A phenylalanine on a strand of the target, a bacterial resolvase/invertase-type recombinase catalytic domain-containing protein, lies where the CDR2 and CDR3 loops of the starting nanobody meet. Around it are hydrophobic residues from helices and strands, along with several acidic side chains. The structures and outcomes described here are all predictions from a structural model, plausible but untested by experiment.

Target sequence: MYQTEFCEVKYEPNYNVVFVKWKKFCCNEDYRAPLEYALNIIKEHENCAYVADTRSGFENIPEDTRWVADYFMPKAVEYGCKCIYFIIDEKNSLKEELEGQASDSSDIIAFKYIYNLDEVEAVDA

Starting nanobody: QLQLVESGGGLVQAGGSMRLSCAASRNVVINYSGWHRQAPGKQRELVAKIFNGRISYADSVKGRFTISRDNTKNTVYLQMNSLKVEDTAVYYCAAVLLMSPVVYWGQGTQVTVSS

Backbone model:
């Protein structure tokens, strides 16, 4: 388990996911180092998915968003991650638009928006 | 904070064309871009979206409207052709950035289609 004042990162074996909870705004190394830790978990667990609790609602700086697109996402795909989940509030103004599009088998990675972790398919113990 | 600014609305005759623009206030990576509209006395409805690289349209606008994005200008467009009086509404753009579930909405731009 990885923990700072900005986030928690842990492996959830019941779901085979790395779970990241963002507590407050961070950027640069404070943002990227936890995600490097998350990548190591994805690498170590076959078919591990990524779940983020981002209900804190902060906006990333542009440099970090580019780093996610250029580095984090490609590495997660390389290590076998096929789905990224975001935990959203039920009152999200786009929940229906975000729910209504399923990725097909040709997509590199799927994005799903859920209200809680138990919506992720559990793995048999 | 990211801002979305719509432009391009106005008055147009039925059968005409109009292009709406939605400019982001800074360079960002967007995972969802959408155009929504709200006609007087009606609920806001989705018109067109780009989500996870895939485009979809409301049935009422298919074949007439085209959504597109120019990444060099951080701008999303809605090309509206063969406009009908029932397309009259305030049009809003919406965006969700990569890795963030925060929804950004523009201020809205009025489109009025006269017969």
């Amino acid at each position: 388990m990885y923990q700072t004042e900005f986030c928690e990162v842990k492996y959830e074996p019941n779901y085979n996911v790395v779970f990241v909870k963002w507590k407050k705004f961070c950027c640069n190394e404070d943002y990227r180092a936890p995600l490097e830790y998350a990548l190591n978990i994805i690498k170590e667990h076959e078919n591990c998915a990524y779940v983020a609790d981002t209900r804190s609602g902060f906006e990333n700086i542009p440099e970090d968003t580019r780093w996610v697109a250029d580095y984090f996402m490609p590495k997660a795909v390389e290590y076998g991650c096929k789905c990224i989940y975001f935990i959203i509030d039920e009152k999200n103004s786009l929940k229906e638009e975000l729910e209504g599009q399923a990725s097909d088998s040709s997509d590199i990675i799927a994005f799903k928006y859920i209200y809680n972790l138990d919506e992720v398919e559990a793995v048999d113990a | 904070q990211l801002q979305l600014v719509e432009s391009g609305g106005g008055l147009v005759q039925a059968g005409g064309s109009m292009r709406l623009s939605c400019a982001a206030s800074r360079n960002v990576v967007i995972n969802y871009s959408g155009w929504h509209r709200q006609a007087p006395g009606k609920q806001r409805e989705l018109v067109a979206k780009i989500f996870n690289g895939r485009i979809s349209y409301a049935d009422s606008v298919k074949g007439r409207f085209t959504i597109s994005r120019d990444n060099t200008k951080n701008t999303v467009y809605l090309q509206m052709n063969s406009l009908k009086v029932e397309d009259t509404a305030v049009y809003y753009c919406a965006a969700v950035l990569l890795m963030s579930p925060v929804v950004y909405w523009g201020q809205g731009t009025q489109v009025t289609v006269s017969s």

Numbering runs sequentially along each chain and follows no antibody scheme, and the phenylalanine is target Phe111. Each mutant is made from, and compared with, the current lead, meaning the best design so far.

The first mutant is N27W+N31W+M99I. In CDR1, binder Asn27 only grazes target Pro62 and Arg66, and binder Asn31 just reaches target Phe111 and Tyr113. In CDR3, Met99 nestles among target Tyr50, Val68, Phe72 and Phe86. The mutant ranks far lower, and the model cannot place it with confidence. A shorter, branched isoleucine may fit the methionine's pocket poorly, or the two tryptophans may crowd the interface, but these effects cannot be separated here.

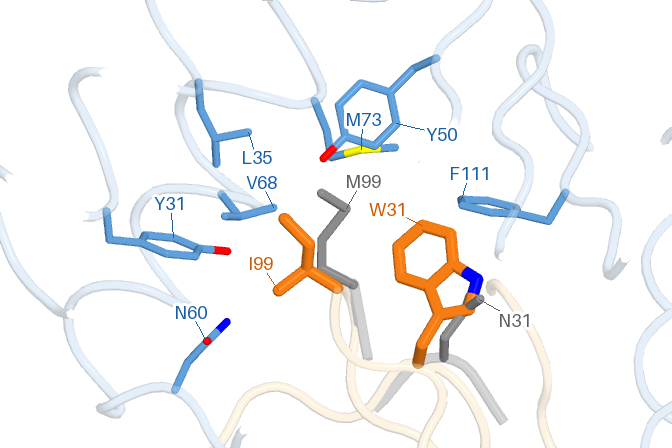
M99I and N31W are shown with target residues including Tyr50, Val68 and Phe111, with old side chains gray, new ones orange and the target's residues blue. Here and below, any dashes link polar atoms that lie close in one sampled model; the text goes by what most predictions agree on, which may be fewer bonds.

F51I changes a CDR2 phenylalanine that rests against target Leu98, Gln101 and Tyr113 and hydrogen-bonds to Gln101 through its backbone. Predicted binding is weaker. No reliable pose emerges, though a reasonable inference is that isoleucine, while still hydrophobic, cannot span the surface that a flat ring covers.

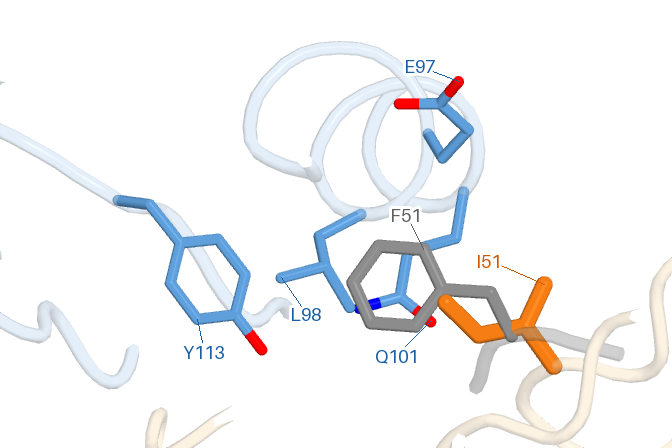
F51I is shown with target Glu97, Leu98, Gln101 and Tyr113.

V103L lengthens a CDR3 side chain that leans on Leu94, in a target helix. Predicted affinity rises, and this mutant becomes the current lead. The leucine keeps the same partner while contacts shift elsewhere. Binder Asn52 gains a hydrogen bond to the backbone of target Ile109, and binder Pro101 meets target Phe86 and Tyr113. Meanwhile binder Tyr32 leaves target Leu94 and Glu97, and binder His36 also leaves that glutamate. The longer side chain may seat the nanobody a little differently, closer to the target's strands.

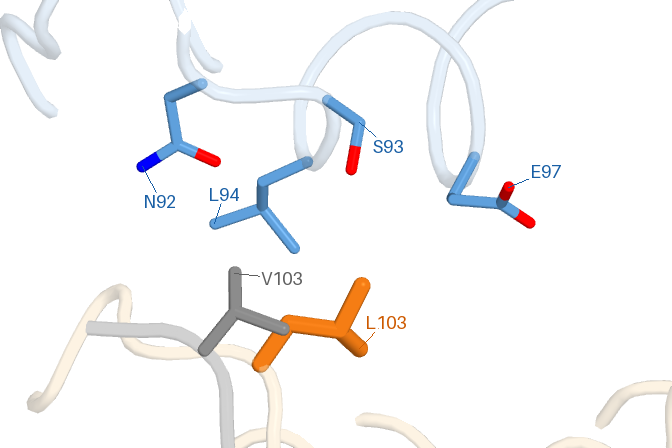
V103L is shown with target Asn92, Ser93, Leu94 and Glu97.

N31L replaces a CDR1 asparagine that, in the current lead, lies against target Phe111. The ranking is about the same, and the change is not kept. Leucine also touches the ring, while binder Pro101 loses target Phe86 and Tyr113. The asparagine's amide group seems dispensable here.

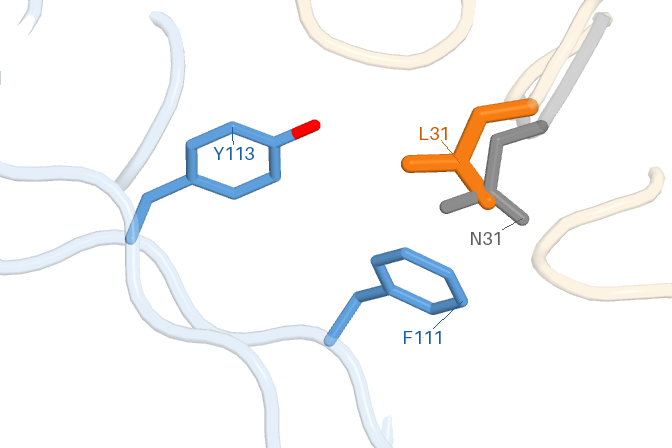
N31L is shown beside target Phe111 and Tyr113.

N31D gives the same binder residue, next to target Phe111, a negative charge with little change in shape. This mutant is predicted to bind far more weakly, and its placement is uncertain. Since leucine is tolerated, charge is the likely problem: a carboxylate pays heavily for shedding water, and an aromatic face offers little in return.

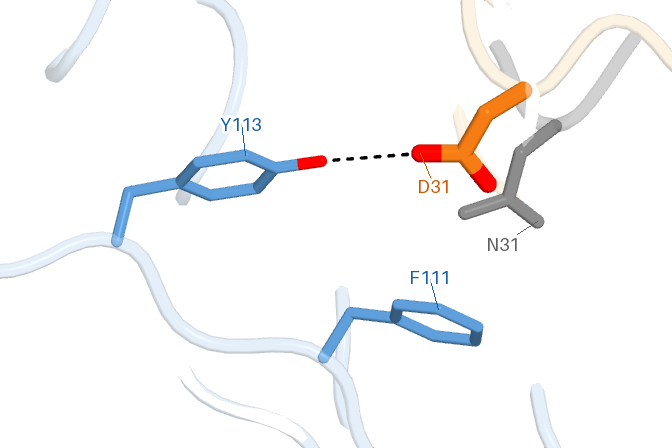
N31D is shown beside target Phe111 and Tyr113.

N31S+K49I+P101I alters all three CDRs. Binder Asn31 contacts target Phe111, binder Lys49 skims target Glu97, Leu98, Glu99 and Gln101, and binder Pro101 sits against target Thr54, Phe86, Ile88 and Tyr113. Predicted affinity falls sharply, leaving no trustworthy structure to inspect. Proline restricts the backbone as well as filling space, so its loss could disturb CDR3, but either of the other changes may contribute.

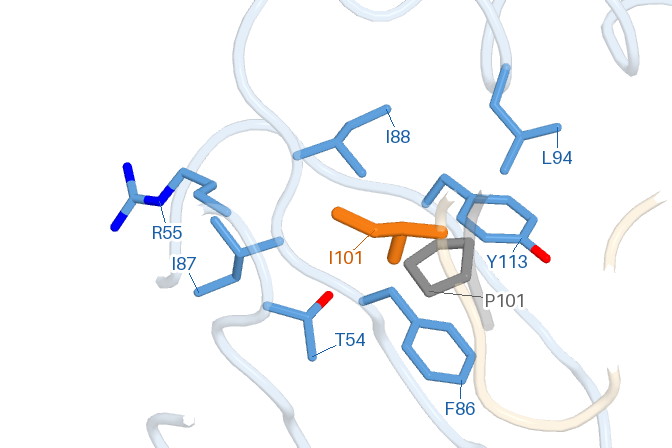
P101I is shown with target residues including Thr54, Phe86, Ile88 and Tyr113.

In N31Q+F51Y+V102I, binder Asn31 starts on target Phe111, and binder Phe51 on target Leu98, Gln101, Phe111 and Tyr113. Val102 of CDR3 hardly reaches target Leu94. Predicted binding is essentially unchanged, so the current lead stays. The glutamine keeps target Phe111, the tyrosine only brushes target Ser103, Phe111 and Tyr113, and the isoleucine meets target Glu59. Binder Leu2, Val28 and Leu46 gain contacts, while binder Asn52 loses its hydrogen bond and binder Leu98 leaves target Phe111. Gains and losses may be cancelling, so the individual changes need not be neutral.

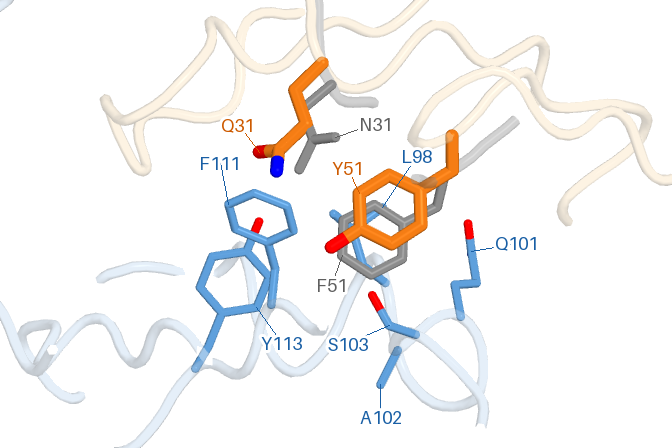
F51Y and N31Q are shown with target residues including Leu98, Gln101, Phe111 and Tyr113.

N52G removes the CDR2 side chain that hydrogen-bonds to the backbone of target Ile109 and lies on target Phe111. The mutant ranks lower. Glycine makes only glancing contact with target Ala102 and Ser103, and binder Arg54 loses its salt bridge to target Asp107, although binder His36 regains target Glu97. The asparagine probably pins CDR2 to this part of the target, helping its neighbours stay in place.

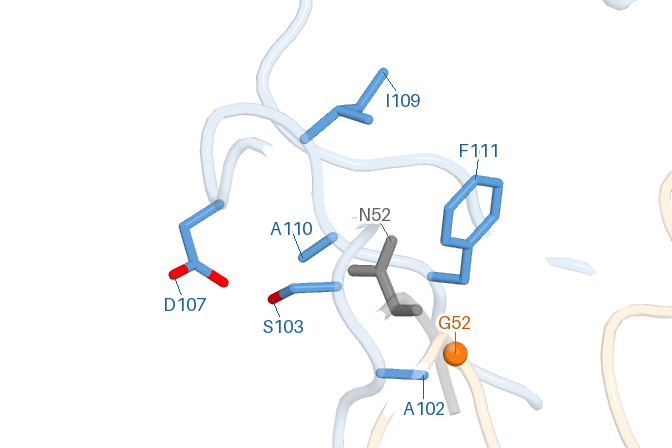
N52G is shown with target residues including Asp107, Ile109 and Phe111.

Y104S shortens a CDR3 tyrosine that hydrogen-bonds to target Glu59. Predicted affinity holds about level, and the change is not carried forward. Serine has no lasting contact with the target, so the lost bond appears to be worth little. That is common for hydrogen bonds that water can readily replace.

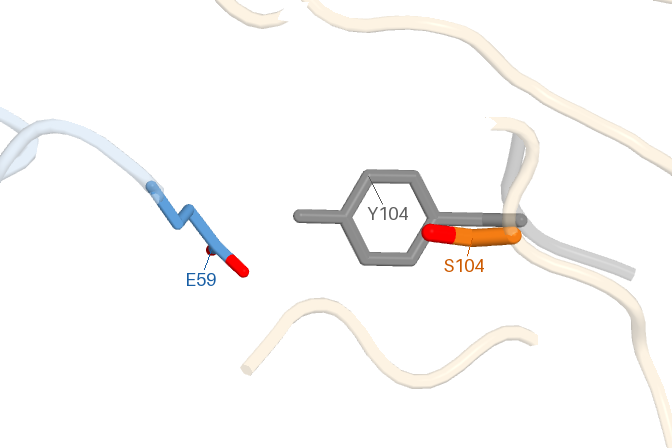
Y104S is shown with target Glu59.

V102I, now on its own, adds one carbon to the CDR3 valine that scarcely meets target Leu94. Predicted binding is far stronger, making this the current lead. The isoleucine settles against target Phe58. Elsewhere, the backbone of binder Leu2 hydrogen-bonds to target Glu59, and binder Val28 closes on target Pro62 and Thr65. Better filling beside this target loop likely draws the neighbouring parts of the nanobody in. The result also suggests that N31Q, F51Y or both masked the benefit in the earlier combination.

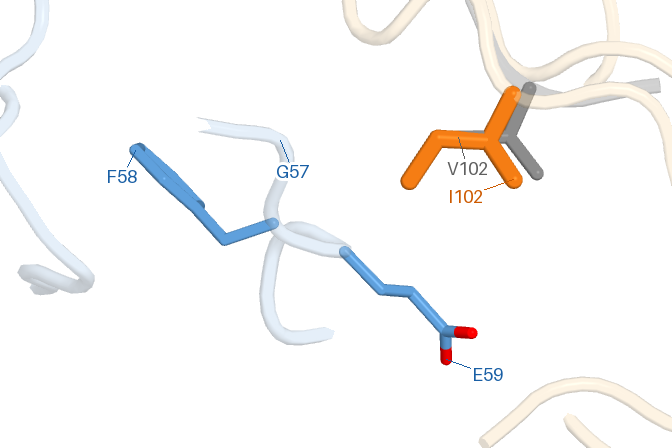
V102I is shown with target Gly57, Phe58 and Glu59.

V28A trims the CDR1 valine that now rests on target Pro62 and Thr65. Predicted affinity falls. Alanine holds no consistent contact, and the backbone of binder Val29 loses a hydrogen bond to target Thr65. In this setting, valine seems to help hold CDR1 against the target helix.

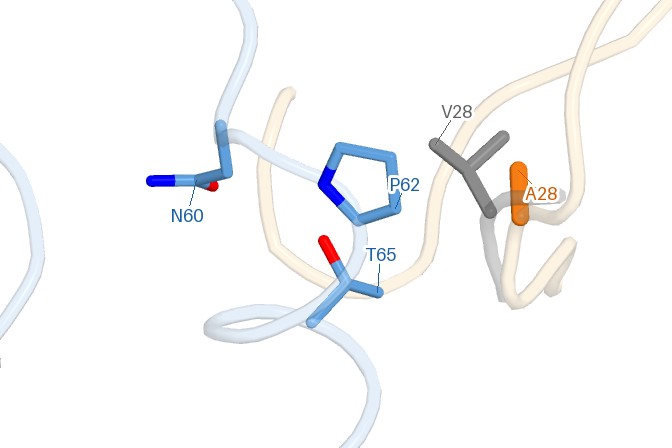
V28A is shown with target Asn60, Pro62 and Thr65.

N27W puts a large ring in place of a CDR1 asparagine that lightly touches target Pro62, Thr65 and Arg66. The mutant is predicted to bind more weakly. Tryptophan does lie against target Arg66, and binder Asn31 gains a hydrogen bond to target Tyr113. However, binder Val28 loses its packing on the helix, and binder Val29 its bond to target Thr65. Making room for the ring probably costs the neighbours more than the new contacts repay.

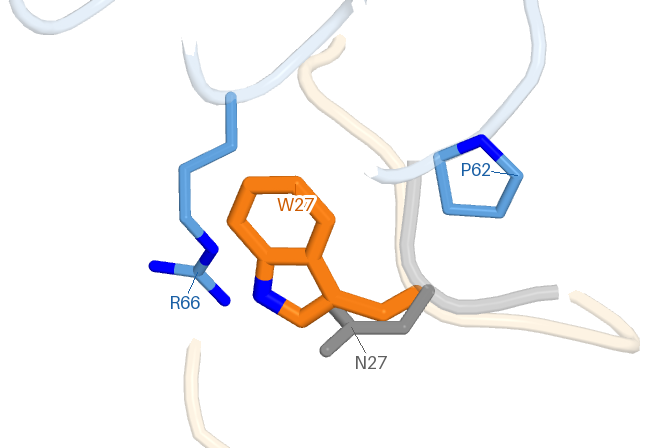
N27W is shown with target Pro62 and Arg66.

N31W+Y32F+L103W changes binder Asn31, which touches target Phe111, binder Tyr32, which touches target Leu98, and binder Leu103, which touches target Leu94 and Glu97. It ranks much lower, and the model finds no convincing arrangement. Excess bulk is a plausible cause. Both mutants containing N31W fare badly, but neither tests that change alone.

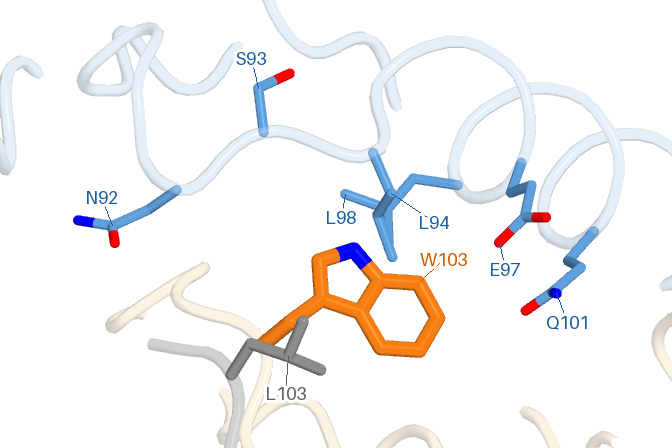
L103W is shown with target residues including Leu94, Glu97 and Leu98.

Y32L+R54H+L97D again replaces binder Tyr32, the partner of target Leu98. It also changes Arg54 of CDR2, which forms salt bridges with target Asp104 and Asp107, and Leu97 of CDR3, which lies against target Glu59. Predicted binding is far weaker, with no dependable pose. Histidine is shorter than arginine and mostly uncharged, so it would probably give up the salt bridges, though the lost tyrosine ring or the added aspartate could also matter.

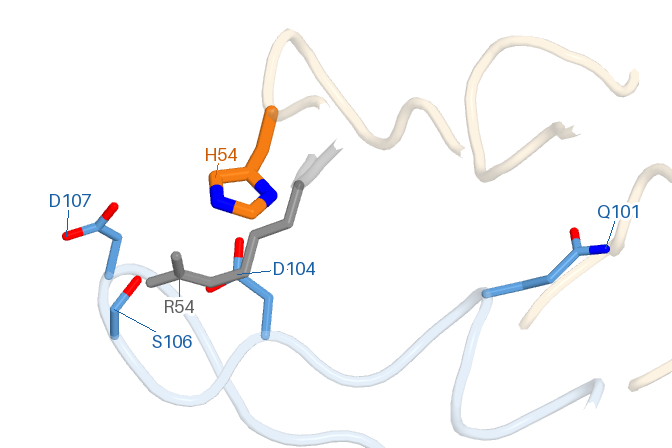
R54H is shown with target Gln101, Asp104, Ser106 and Asp107.

V28A+N31L+L97E changes binder Val28, on target Pro62 and Thr65, binder Asn31, on target Phe111, and binder Leu97, on target Glu59. The mutant is predicted to bind more tightly and becomes the current lead, with all three changes kept. The alanine makes no stable contact, the leucine stays on target Phe111, and the new glutamate sits near the like charge of target Glu59. Farther away, binder Leu46 meets target Glu99, binder Lys49 hydrogen-bonds to the backbone of target Gly100, and binder Ile102 reaches target Glu59. Binder Val29 loses its bond to target Thr65, and binder Met99 and Pro101 lose target Phe72 and Phe86, respectively.

These contacts do not readily explain the gain. Alone, V28A ranks lower, and N31L is neutral in an earlier lead. L97E is never tested by itself, so the credit belongs to the combination.

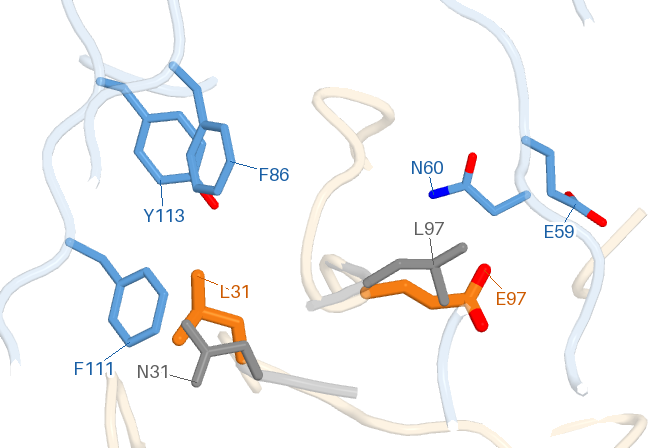
N31L and L97E are shown with target residues including Glu59, Phe111 and Tyr113.

S100N enlarges a CDR3 serine in faint contact with target Phe58, Glu59, Asn60 and Tyr113. This mutant ranks lower. Asparagine presses on target Glu59, and binder Pro101 gains target Ile88, but binder Ile102 comes off target Phe58. The contacts just gained by binder Leu46 and Lys49 also disappear. A small residue here may be what lets the rest of CDR3 sit closely.

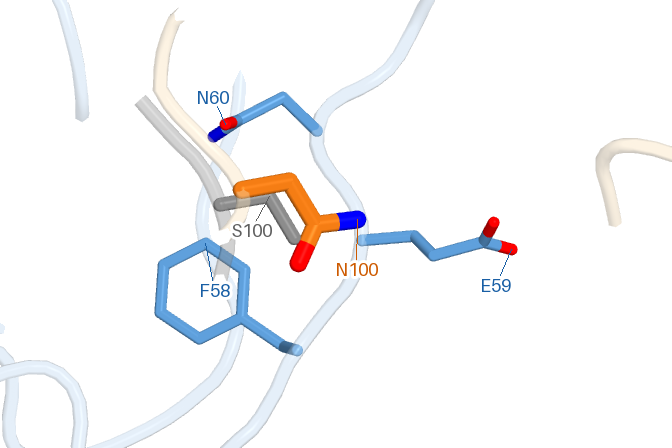
S100N is shown with target Phe58, Glu59 and Asn60.

N52V puts a branched hydrophobic side chain where the CDR2 asparagine bonds to the backbone of target Ile109 and touches target Phe111. Predicted affinity falls steeply. Valine contacts target Ser103 and Phe111, but its side chain cannot hydrogen-bond. Binder Arg44 loses a salt bridge to target Glu97, and binder Leu46 and Lys49 lose target Glu99 and Gly100, respectively. Together with N52G, this suggests that the position needs its polar link to the target backbone, and that packing alone is no substitute.

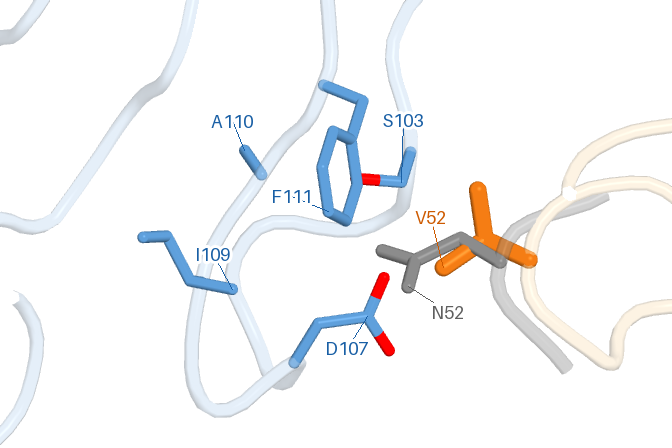
N52V is shown with target residues including Ser103, Ile109 and Phe111.

The best design overall is V28A+N31L+L97E+V102I+V103L. It ranks far higher than the starting nanobody, and its interface is modelled with confidence.

Final sequence: QLQLVESGGGLVQAGGSMRLSCAASRNAVILYSGWHRQAPGKQRELVAKIFNGRISYADSVKGRFTISRDNTKNTVYLQMNSLKVEDTAVYYCAAVELMSPILYWGQGTQVTVSS

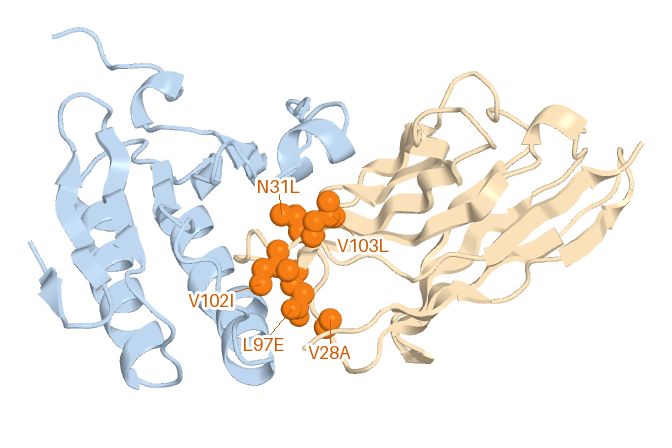
The whole final complex is shown with the target pale blue, the binder pale orange and the side chains that differ from the start as orange spheres.

Against this target, the predictions favor a CDR3 with a closely fitted hydrophobic stretch. The clearest gains come from isoleucine at binder position 102, against the target loop around Phe58, and leucine at 103, against target Leu94. Binder Leu98 and Met99 cover the patch around target Val68, and binder Pro101 lies on target Thr54, although no mutant isolates their contributions. Serine is preferred to asparagine at binder position 100, whereas the hydrogen bond from binder Tyr104 appears optional.

In CDR2, the predictions favor phenylalanine at 51, spread across target Leu98, Gln101, Phe111 and Tyr113, and asparagine at 52, bonded to the backbone of target Ile109. Binder Arg54 suits target Asp104 and Asp107, on less direct evidence. Beside target Phe111, binder position 31 accepts uncharged asparagine or leucine. Alanine at binder position 28 and glutamate at 97 are supported only together and with that leucine.

The changes to avoid, by these predictions, are a negative charge at binder position 31, tryptophan at 27, isoleucine in place of the ring at 51, and side chains at 52 that cannot hydrogen-bond. The modelled site rewards small hydrophobic extensions at 102 and 103, and tends to penalize added bulk that dislodges neighbouring residues.